# Fitting an antibody Fv to the sulfur carrier subunit of molybdopterin synthase

This site on the bacterial molybdopterin synthase sulfur carrier subunit posed a mixed chemical problem. A binder had to cover leucine and aromatic side chains on the target's strands, accommodate the polar loops around them, and hold a C-terminal tail whose closing glycines offered only backbone.

Target sequence: MKIKVKGYFTLRKAMDNKAVLEIEMKNASLGDVLKDLSNRFGEGFSDLIFDPKTKEVKNHILILVNGRHYIFLPKRLATELKEGDEVALFPQIAGG

Starting Fv: VH: EVQLVQSGAEVKKPGASVKVSCKASGYTFTSYAIHWVRQAPGQGLEWIGGINPEDGATIYRRKFQGRVTMTADTSTSTVYMELSSLRSEDTAVYYCARENFLLLDYWGQGTLVTVSS VL: DVQVTQSPSSLSASVGDRVTITCRSSQSVEFFKNFNVLSWYLHKPGKAPQLLIYEASNRASGVPDRFSGSGSGTDFTLTISSLQPEDFATYYCMQVYDELLTFGQGTKVEIK

Structure prediction before any mutation:
């Protein structure tokens, strides 16, 4: 299946300034997509998203699946994605 | 409860600098950026810039680039904004505000800075 | 740079009136379908600004139902369905574009 990923602000820069990234994965949760992005872009990406101590997504990071914030999805990061889903990632405006 | 408490009013002469503080409490200081917004008499709100306390990264509106410096002290949970080469047009109430999910959810009480000869 | 224009700059109204304020941005703040990074703030003299509306149409916690927001892309509206004495204030929209925050010039709502 193909997933569209859009990073904004500092996350776009950490994703090599790609406005839209298409990822092909067979079976993937939202968490699997974030891991794939971390593998592609390294610590410059993962340090913006994940707390280094808890390994959880940082409190202020906004992650949308088809326009809905992941914290309002029943399975949150375990949400299974499907063909054509869009994932949007927003960091803080000021830095980090 | 989230609180942002700012330093007291300042009176300065043209050409001087001012440093305003914003002490945060009630949340994890390093987890949220702080922005500075001012309002001159009879004018609207004007964004100045922001700082991420975790790493000290800043962003400034172009108008203020070169005159503004923002710093954070994680040991005191305090952000500072310093504005140099003051002019009468810099007379304003200066607010700090916390960024959360691309908006400014909690604001300080404001600090009046008066620049007069 | 992005221009953000509110209309009107000021208005006079009575308690109970329906008030409509518009905010127009020179650039779309719709990052993708149904997600618009546009917020509204209330500001009274001597007080800190207060968040009213976020993401164009969502009321912040504790904000009365008489406040509503609408719009998308470049054109946004704040509506106060029945103006109350405590609503006489200046209202600002704020948008985020290219890592910059921009406020509209404000709309002052005064007692008629």
């Amino acid at each position: 299946m193909k997933i569209k990923v859009k990073g904004y602000f500092t996350l776009r820069k950490a994703m090599d300034n790609k406005a839209v990234l298409e990822i092909e994965m067979k079976n993937a949760s939202l968490g699997d997509v974030l891991k794939d992005l971390s593998n592609r872009f390294g610590e410059g990406f993962s340090d913006l998203i994940f707390d280094p101590k808890t390994k959880e997504v940082k409190n202020h990071i906004l992650i949308l699946v088809n326009g809905r914030h992941y914290i309002f999805l029943p399975k949150r990061l375990a949400t299974e994605l499907k063909e054509g889903d869009e994932v949007a990632l927003f960091p803080q405006i000021a830095g980090g | 409860e989230v609180q942002l408490v700012q330093s007291g009013a300042e009176v300065k002469k043209p050409g001087a600098s001012v440093k305003v503080s914003c002490k945060a409490s009630g949340y994890t200081f390093t987890s949220y950026a702080i922005h500075w917004v001012r309002q001159a008499p009879g004018q609207g709100l004007e964004w100045i810039g922001g700082i991420n306390p975790e790493d000290g990264a800043t962003i400034y509106r172009r108008k203020f680039q070169g005159r503004v410096t923002m710093t954070a002290d994680t040991s005191t949970s305090t952000v500072y904004m310093e504005l140099s080469s003051l002019r009468s047009e810099d007379t304003a109430v200066y607010y700090c505000a916390r960024e959360n999910f691309l908006l400014l959810d909690y604001w300080g009480q404001g600090t009046l800075v008066t620049v007069s000869s | 740079d992005v221009q953000v224009t509110q209309s009107p700059s000021s208005l006079s109204a009575s308690v109970g009136d329906r008030v409509t304020i518009t905010c127009r941005s020179s650039q779309s703040v719709e990052f993708f379908k149904n997600f618009n990074v546009l917020s509204w703030y209330l500001h009274k003299p001597g007080k800190a600004p207060q968040l009213l509306i976020y993401e164009a149409s969502n009321r912040a916690s504790g904000v009365p139902d008489r406040f509503s927001g609408s719009g998308s892309g470049t054109d946004f509206t704040l509506t106060i369905s029945s103006l109350q004495p405590e609503d006489f204030a200046t209202y600002y929209c704020m948008q985020v574009y290219d890592e910059l925050l921009t406020f509209g010039q404000g709309t002052k709502v005064e007692i008629k």

All structures and changes in binding described here were computed, and none was measured. Binder residues are marked HC (heavy chain) or LC (light chain), and unmarked residues belong to the target. Numbering is sequential along each chain and follows no antibody scheme. Each trial was compared with the parent sequence, meaning the best design at that point.

## Trial 1: HC Asn52His and LC Phe35Trp

HC Asn52 lay against Gly95 in the target's tail, while LC Phe35 covered the strand residues Leu62, Leu64 and Phe90. Enlarging both was predicted to be severely damaging. The variant could not be placed reliably on the target, so its contacts were unknown. Either larger ring might have crowded the interface.

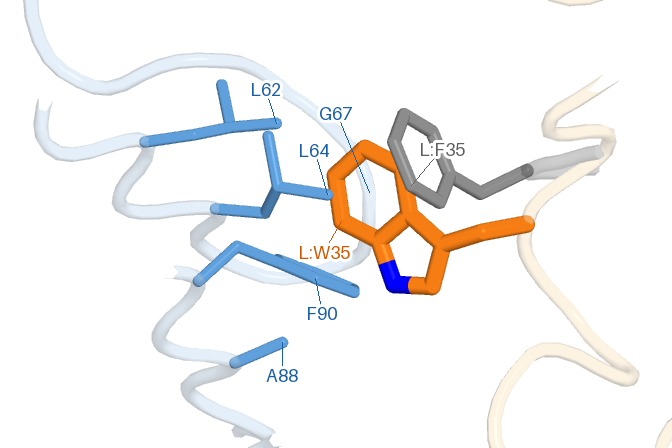
LC Phe35Trp is overlaid on the parent's pose, with the old side chain gray, the new one orange, and target Leu62, Leu64 and Phe90 blue. These views use one predicted model apiece and draw its polar contacts as dashes; the text goes by what most predictions agree on, which may be fewer bonds.

## Trial 2: HC Asp55Asn

HC Asp55, in CDR-H2, only grazed the terminal Gly96. With an amide replacing its carboxylate, the Fv was predicted to bind more tightly and became the parent sequence. HC Asn55 brushed Gly95 and Gly96, too lightly to explain the gain. Removing a negative charge near the target's terminal carboxylate may have eased repulsion.

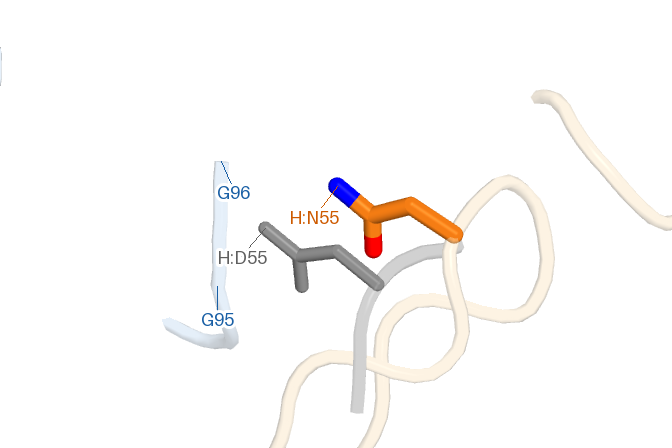
HC Asp55Asn is shown beside target Gly95 and Gly96.

## Trial 3: HC Phe101His and LC Phe31Met

HC Phe101, in CDR-H3, contacted His60, Ile61, Leu62 and His69. LC Phe31, in CDR-L1, rested against Tyr8 and Phe90, with its backbone hydrogen-bonded to Tyr8. The pair of edits was predicted to be highly advantageous, and both were carried forward.

HC His101 stayed against His60 and Leu62 and added a hydrogen bond to the Asn59 backbone. LC Met31 kept the old contacts and also reached Phe9. Nearby, LC Phe32 gained Val87 and LC Val96 lost Phe9. A polar ring may have suited the loop edge, and a flexible chain the aromatic cluster, but their contributions were not separated.

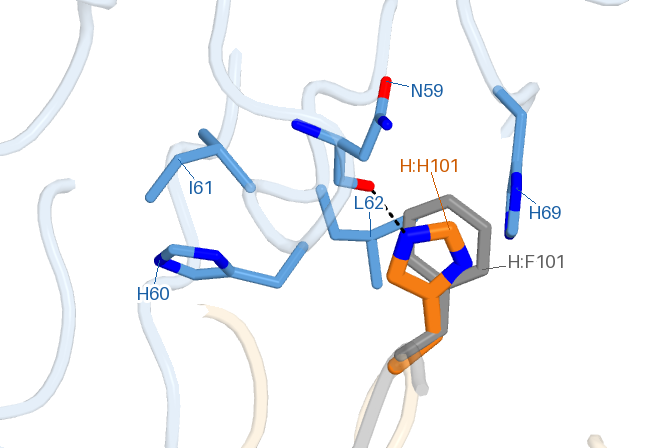
HC Phe101His is shown with target Asn59, His60, Ile61, Leu62 and His69.

## Trial 4: HC His35Ile and LC Phe35Ile

HC His35 touched Ile93 in the tail, and LC Phe35 covered Leu62, Leu64 and Phe90. The double isoleucine variant was predicted to bind far more weakly. The Fv shifted, leaving HC Ile35 against Phe72 and LC Ile35 without a lasting partner. Hydrogen bonds to the Ile93 and Asn59 backbones disappeared. Short, branched side chains may have failed to replace the rings that seated the binder, though either edit could have been responsible.

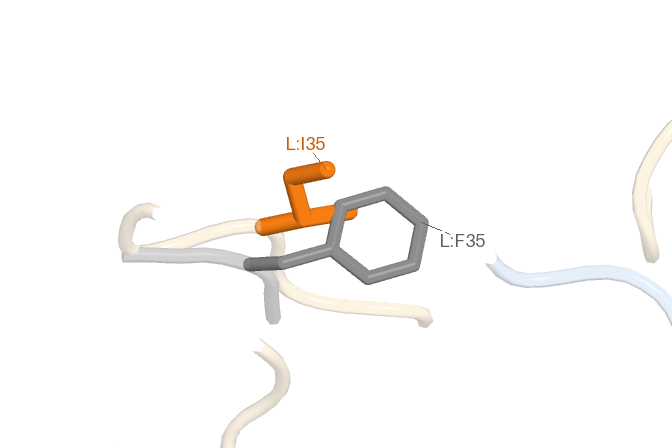
LC Phe35Ile is shown with the parent overlaid on the variant's pose and no target residue near enough to draw.

## Trial 5: HC Ser31Asn

HC Ser31, in CDR-H1, hydrogen-bonded to His60 through its backbone. Asparagine was predicted to be tolerated, without a benefit, and the parent sequence stood. The bond persisted, and HC Tyr32 came against His60. An interaction made by the main chain probably depended little on this side-chain exchange.

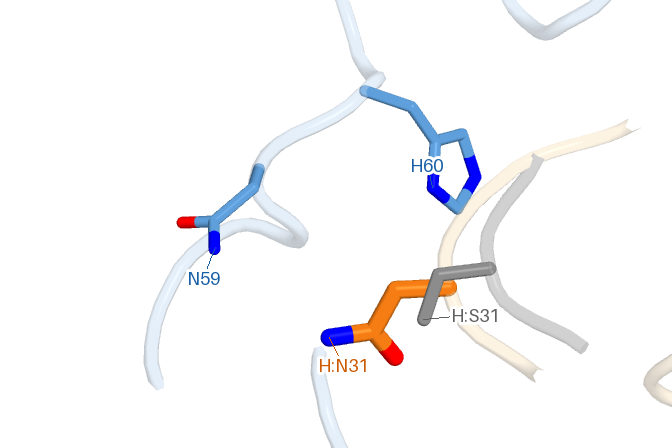
HC Ser31Asn is shown near target Asn59 and His60.

## Trial 6: LC Phe32Ala

LC Phe32 spread across Lys6, Leu64, Asn66, Gly67, Glu86, Val87 and Ala88. Trimming it to alanine was predicted to be advantageous, and the edit joined the parent sequence.

LC Ala32 touched only Phe90, but its neighbour LC Lys33 now met Asn66 and used its own backbone to hydrogen-bond with Glu86 and the Gly67 backbone. For all its contacts, the ring had probably kept CDR-L1 from settling close enough to make these bonds.

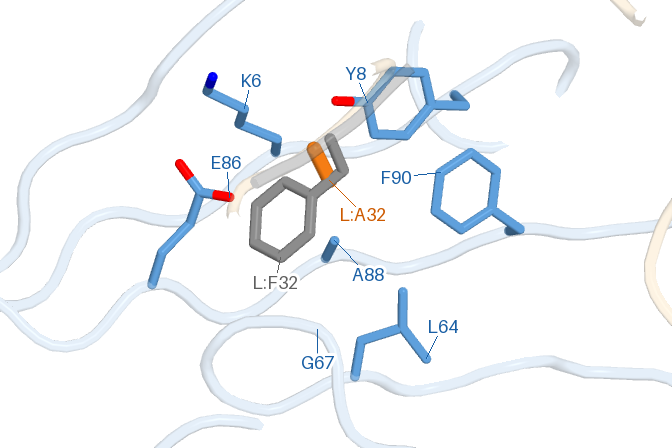
LC Phe32Ala is shown among target Lys6, Tyr8, Leu64, Gly67, Glu86, Ala88 and Phe90.

## Trial 7: HC Ala57Gly

HC Ala57, in CDR-H2, made glancing contact with Gly95 and Gly96. Removing its methyl group left predicted binding essentially unchanged, and the edit was not kept. HC Gly57 skimmed only Gly95, suggesting that the methyl had contributed little.

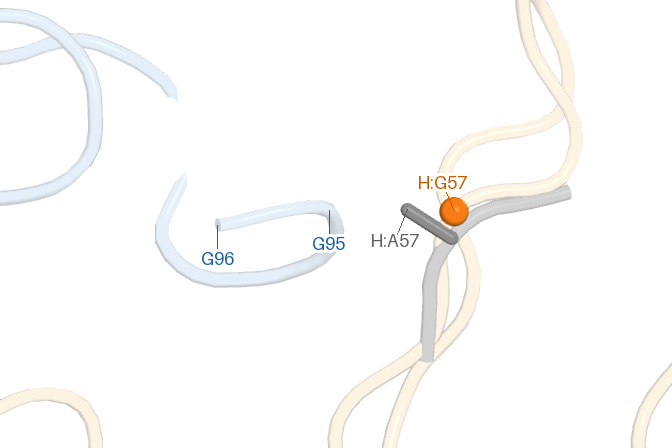
HC Ala57Gly is shown next to target Gly95 and Gly96.

## Trial 8: HC Ser31Ile and HC Glu99Leu

HC Ser31 made its backbone bond to His60. HC Glu99, in CDR-H3, lay along Gln92 and Ile93 and hydrogen-bonded to the Ile93 backbone. With both made hydrophobic, the Fv was predicted to bind more weakly.

HC Ile31 leaned on His60 and bonded through its backbone to His60 and Gln92. HC Leu99 touched only Ile93, whose backbone now bonded to HC His35, while LC Val96 and LC Leu101 lost hold of Ile93. A looser grip on the tail was a plausible cause, but neither edit was tested alone.

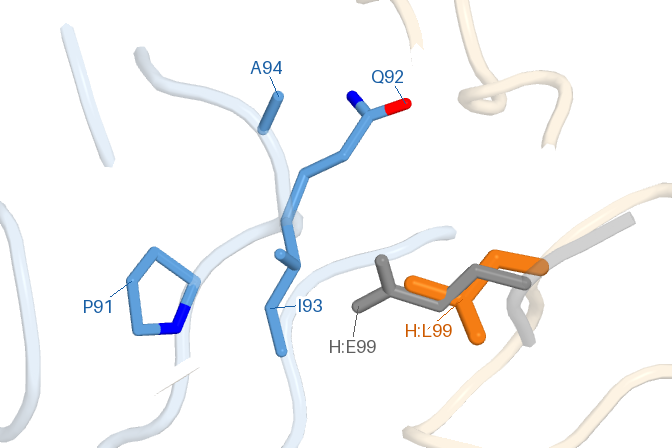
HC Glu99Leu is shown alongside target Pro91, Gln92, Ile93 and Ala94.

## Trial 9: HC Ile59Leu

HC Ile59, in CDR-H2, sat against Ala94. Its isomer was predicted to bind about equally well and was not adopted. HC Leu59 reached both Ile93 and Ala94, so either aliphatic shape appeared adequate beside the tail.

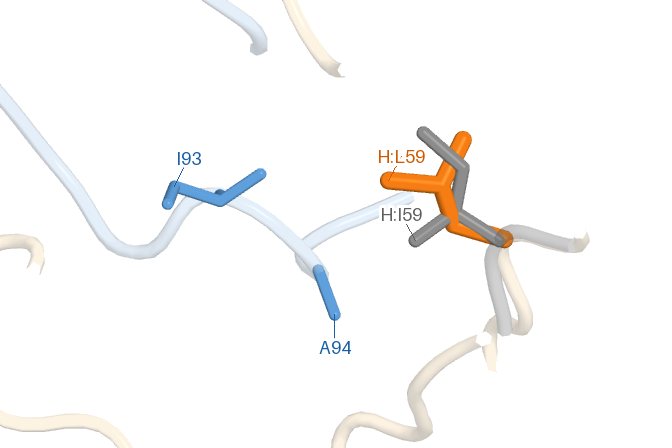
HC Ile59Leu is shown with target Ile93 and Ala94.

## Trial 10: HC His101Val

HC His101 contacted His60 and Leu62 and hydrogen-bonded to the Asn59 backbone. Valine was predicted to be damaging. It preserved contact with His60 and Leu62, and HC Leu102 gained Phe9, but the hydrogen bond was gone. This suggested that the loop edge rewarded a polar partner beyond simple hydrophobic cover.

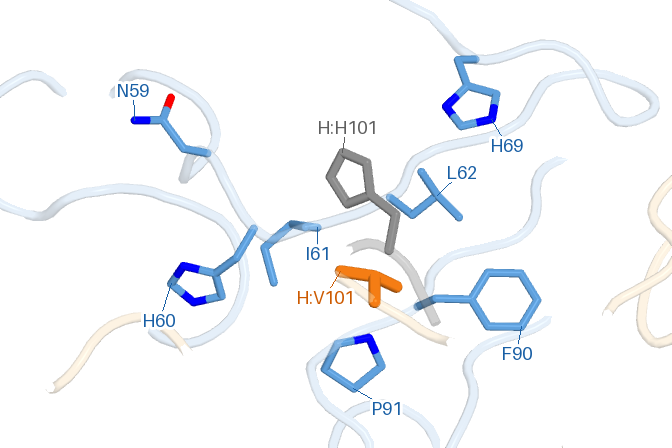
HC His101Val is shown with target residues including Asn59, His60 and Leu62.

## Trial 11: LC Lys33Tyr

LC Lys33 lay against Asn66 and Glu86, with its backbone bonded to Gly67 and Glu86. The tyrosine variant was predicted to bind much more weakly. No dependable binding geometry emerged to explain the loss. The rigid ring may have obstructed the loop's close approach, and losing a positive charge beside Glu86 may also have mattered.

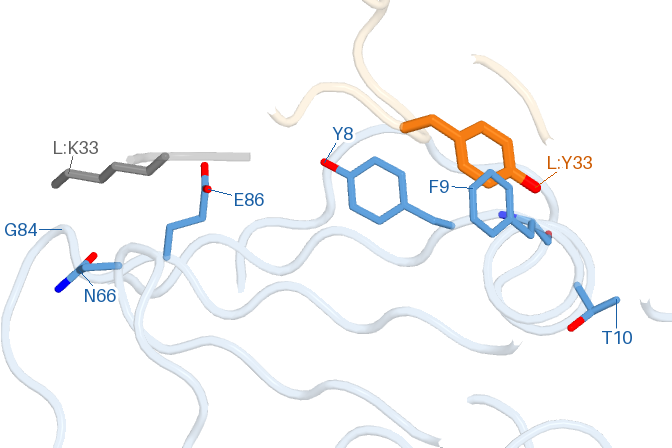
LC Lys33Tyr is overlaid on the parent's pose, with target Tyr8, Phe9, Thr10, Asn66, Gly84 and Glu86.

## Trial 12: HC Ala57Tyr

HC Ala57 sat at the fringe of Gly95 and Gly96. The much larger tyrosine was predicted to be tolerated but no better, so alanine stayed. The ring extended along Ala94, Gly95 and Gly96, while HC Ala33 lost its packing against Gln92. Together with the glycine variant, this implied a position largely indifferent to size.

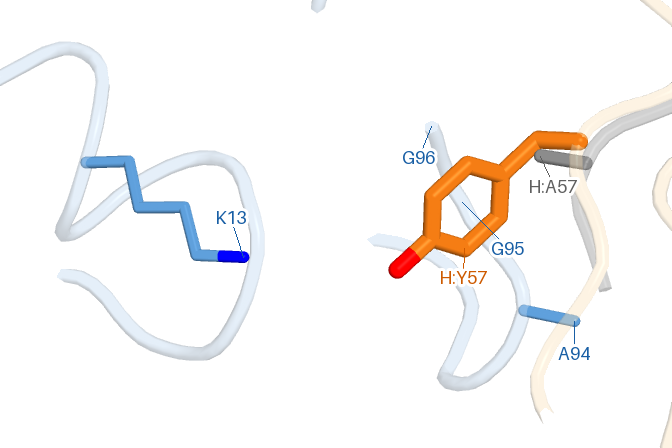
HC Ala57Tyr is shown with target Lys13, Ala94, Gly95 and Gly96.

## Trial 13: LC Asn34Val and LC Leu101Ile

LC Asn34 hydrogen-bonded to the Asn66 backbone, and LC Leu101, in CDR-L3, touched Ile93. Together the edits were predicted to be strongly damaging. LC Ile101 still met Ile93, but LC Val34 merely brushed Asn66 and Gly67. Packing of LC Ala32 with Phe90 and HC Ala33 with Gln92 also lapsed. The missing amide bond was the likelier cause, although the isoleucine could have contributed.

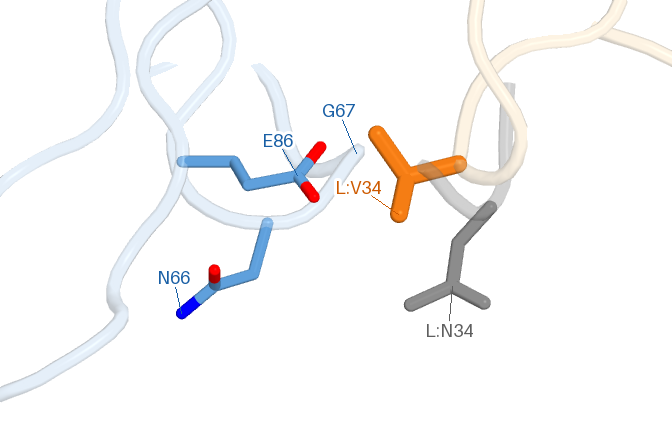
LC Asn34Val is shown near target Asn66, Gly67 and Glu86.

## Trial 14: HC Ser31Asn and LC Phe35Lys

HC Ser31 bonded to His60 through its backbone, and LC Phe35 spanned Leu62, Leu64 and Phe90. This variant was predicted to bind far more weakly than the parent sequence. HC Asn31 kept the bond, whereas LC Lys35 retained only Leu64; HC Leu102 gained Phe9. Because HC Ser31Asn alone had been neutral in an earlier parent, the lysine was probably responsible, bringing a charge to a hydrophobic patch and covering less of it.

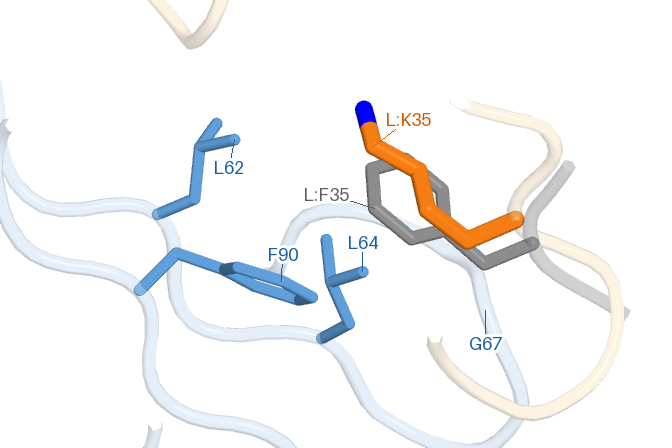
LC Phe35Lys is shown with target Leu62, Leu64, Gly67 and Phe90.

## Trial 15: HC Tyr32Arg

HC Tyr32, in CDR-H1, lightly touched Asn59 and Gln92. Arginine made no appreciable difference to predicted binding and was not retained. It hydrogen-bonded to Asn59 and lay along Asn59 and His60. The cost of desolvating and ordering a long, charged side chain may have offset those contacts.

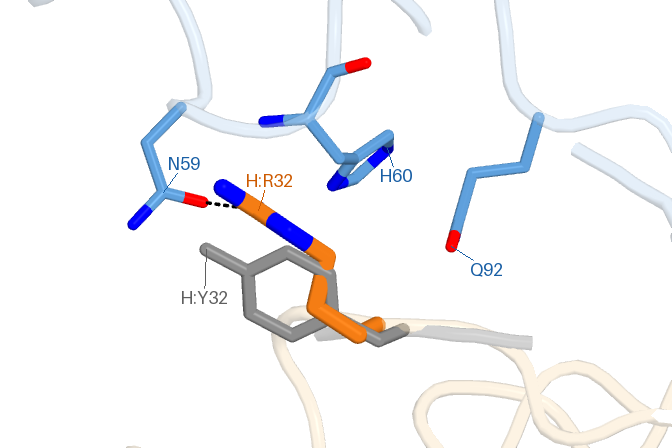
HC Tyr32Arg is shown beside target Asn59, His60 and Gln92.

## Trial 16: LC Ala32Val and LC Glu99Ser

LC Ala32 touched Phe90, and LC Glu99, in CDR-L3, rested against Phe9. The combination was predicted to be very damaging. LC Val32 met Tyr8 and Ala88 instead, while LC Ser99 scarcely reached Phe9 and Ile93. HC Leu102 gained Phe9, but LC Lys33 lost its Asn66 contact and its backbone bonds to Gly67 and Glu86.

Those interactions had appeared with LC Phe32Ala, so even valine may have been too bulky here. The shorter serine could not be excluded as a cause.

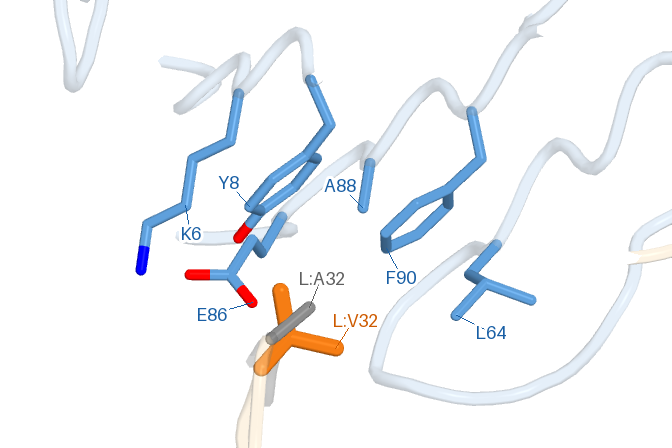
LC Ala32Val is shown among target Lys6, Tyr8, Leu64, Glu86, Ala88 and Phe90.

## HC Asp55Asn, HC Phe101His, LC Phe31Met and LC Phe32Ala combined

The best design was the one from trial 6, which carried these four edits and was predicted to bind far more tightly than the starting Fv. Its interface was modelled with confidence.

Final Fv: VH: EVQLVQSGAEVKKPGASVKVSCKASGYTFTSYAIHWVRQAPGQGLEWIGGINPENGATIYRRKFQGRVTMTADTSTSTVYMELSSLRSEDTAVYYCARENHLLLDYWGQGTLVTVSS VL: DVQVTQSPSSLSASVGDRVTITCRSSQSVEMAKNFNVLSWYLHKPGKAPQLLIYEASNRASGVPDRFSGSGSGTDFTLTISSLQPEDFATYYCMQVYDELLTFGQGTKVEIK

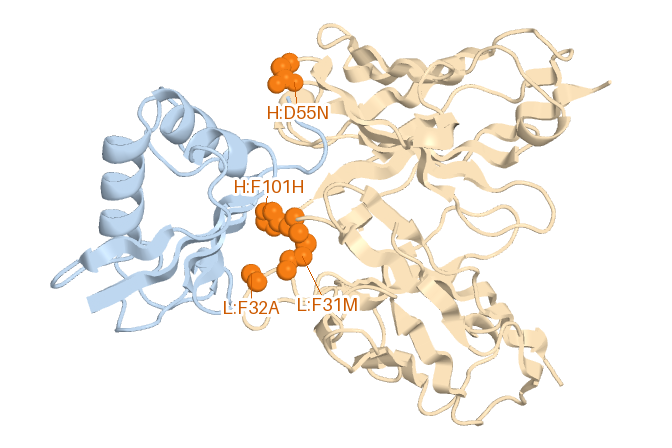
The whole final complex is shown with the target pale blue, the binder pale orange, and side chains that differ from the start as orange spheres.

## What the target wanted from a binder

Over the strands, the predictions favored phenylalanine at LC 35 against Leu62, Leu64 and Phe90. Every variant replacing it fared much worse, although each carried a second edit. Flexible, hydrophobic LC Met31 suited Tyr8, Phe9 and Phe90, but was never assessed alone.

At the polar loops, the predictions favored close hydrogen bonding to backbone. That meant histidine at HC 101 for Asn59, asparagine at LC 34 for Asn66, and a small alanine at LC 32, which apparently let LC Lys33 approach Gly67 and Glu86.

Along the tail, the favored arrangement enclosed Ile93 with HC His35, HC Leu102, LC Val96 and LC Leu101, while HC Glu99 bonded to its backbone. A neutral amide at HC 55 was preferred to an acid near the C-terminus. HC positions 31, 32, 57 and 59 accepted the single edits tried without a predicted gain.

The predictions argued against bulk at LC 32, tyrosine at LC 33, charge over the leucine patch, and aliphatic replacements for side chains that hydrogen-bonded to the target's backbone.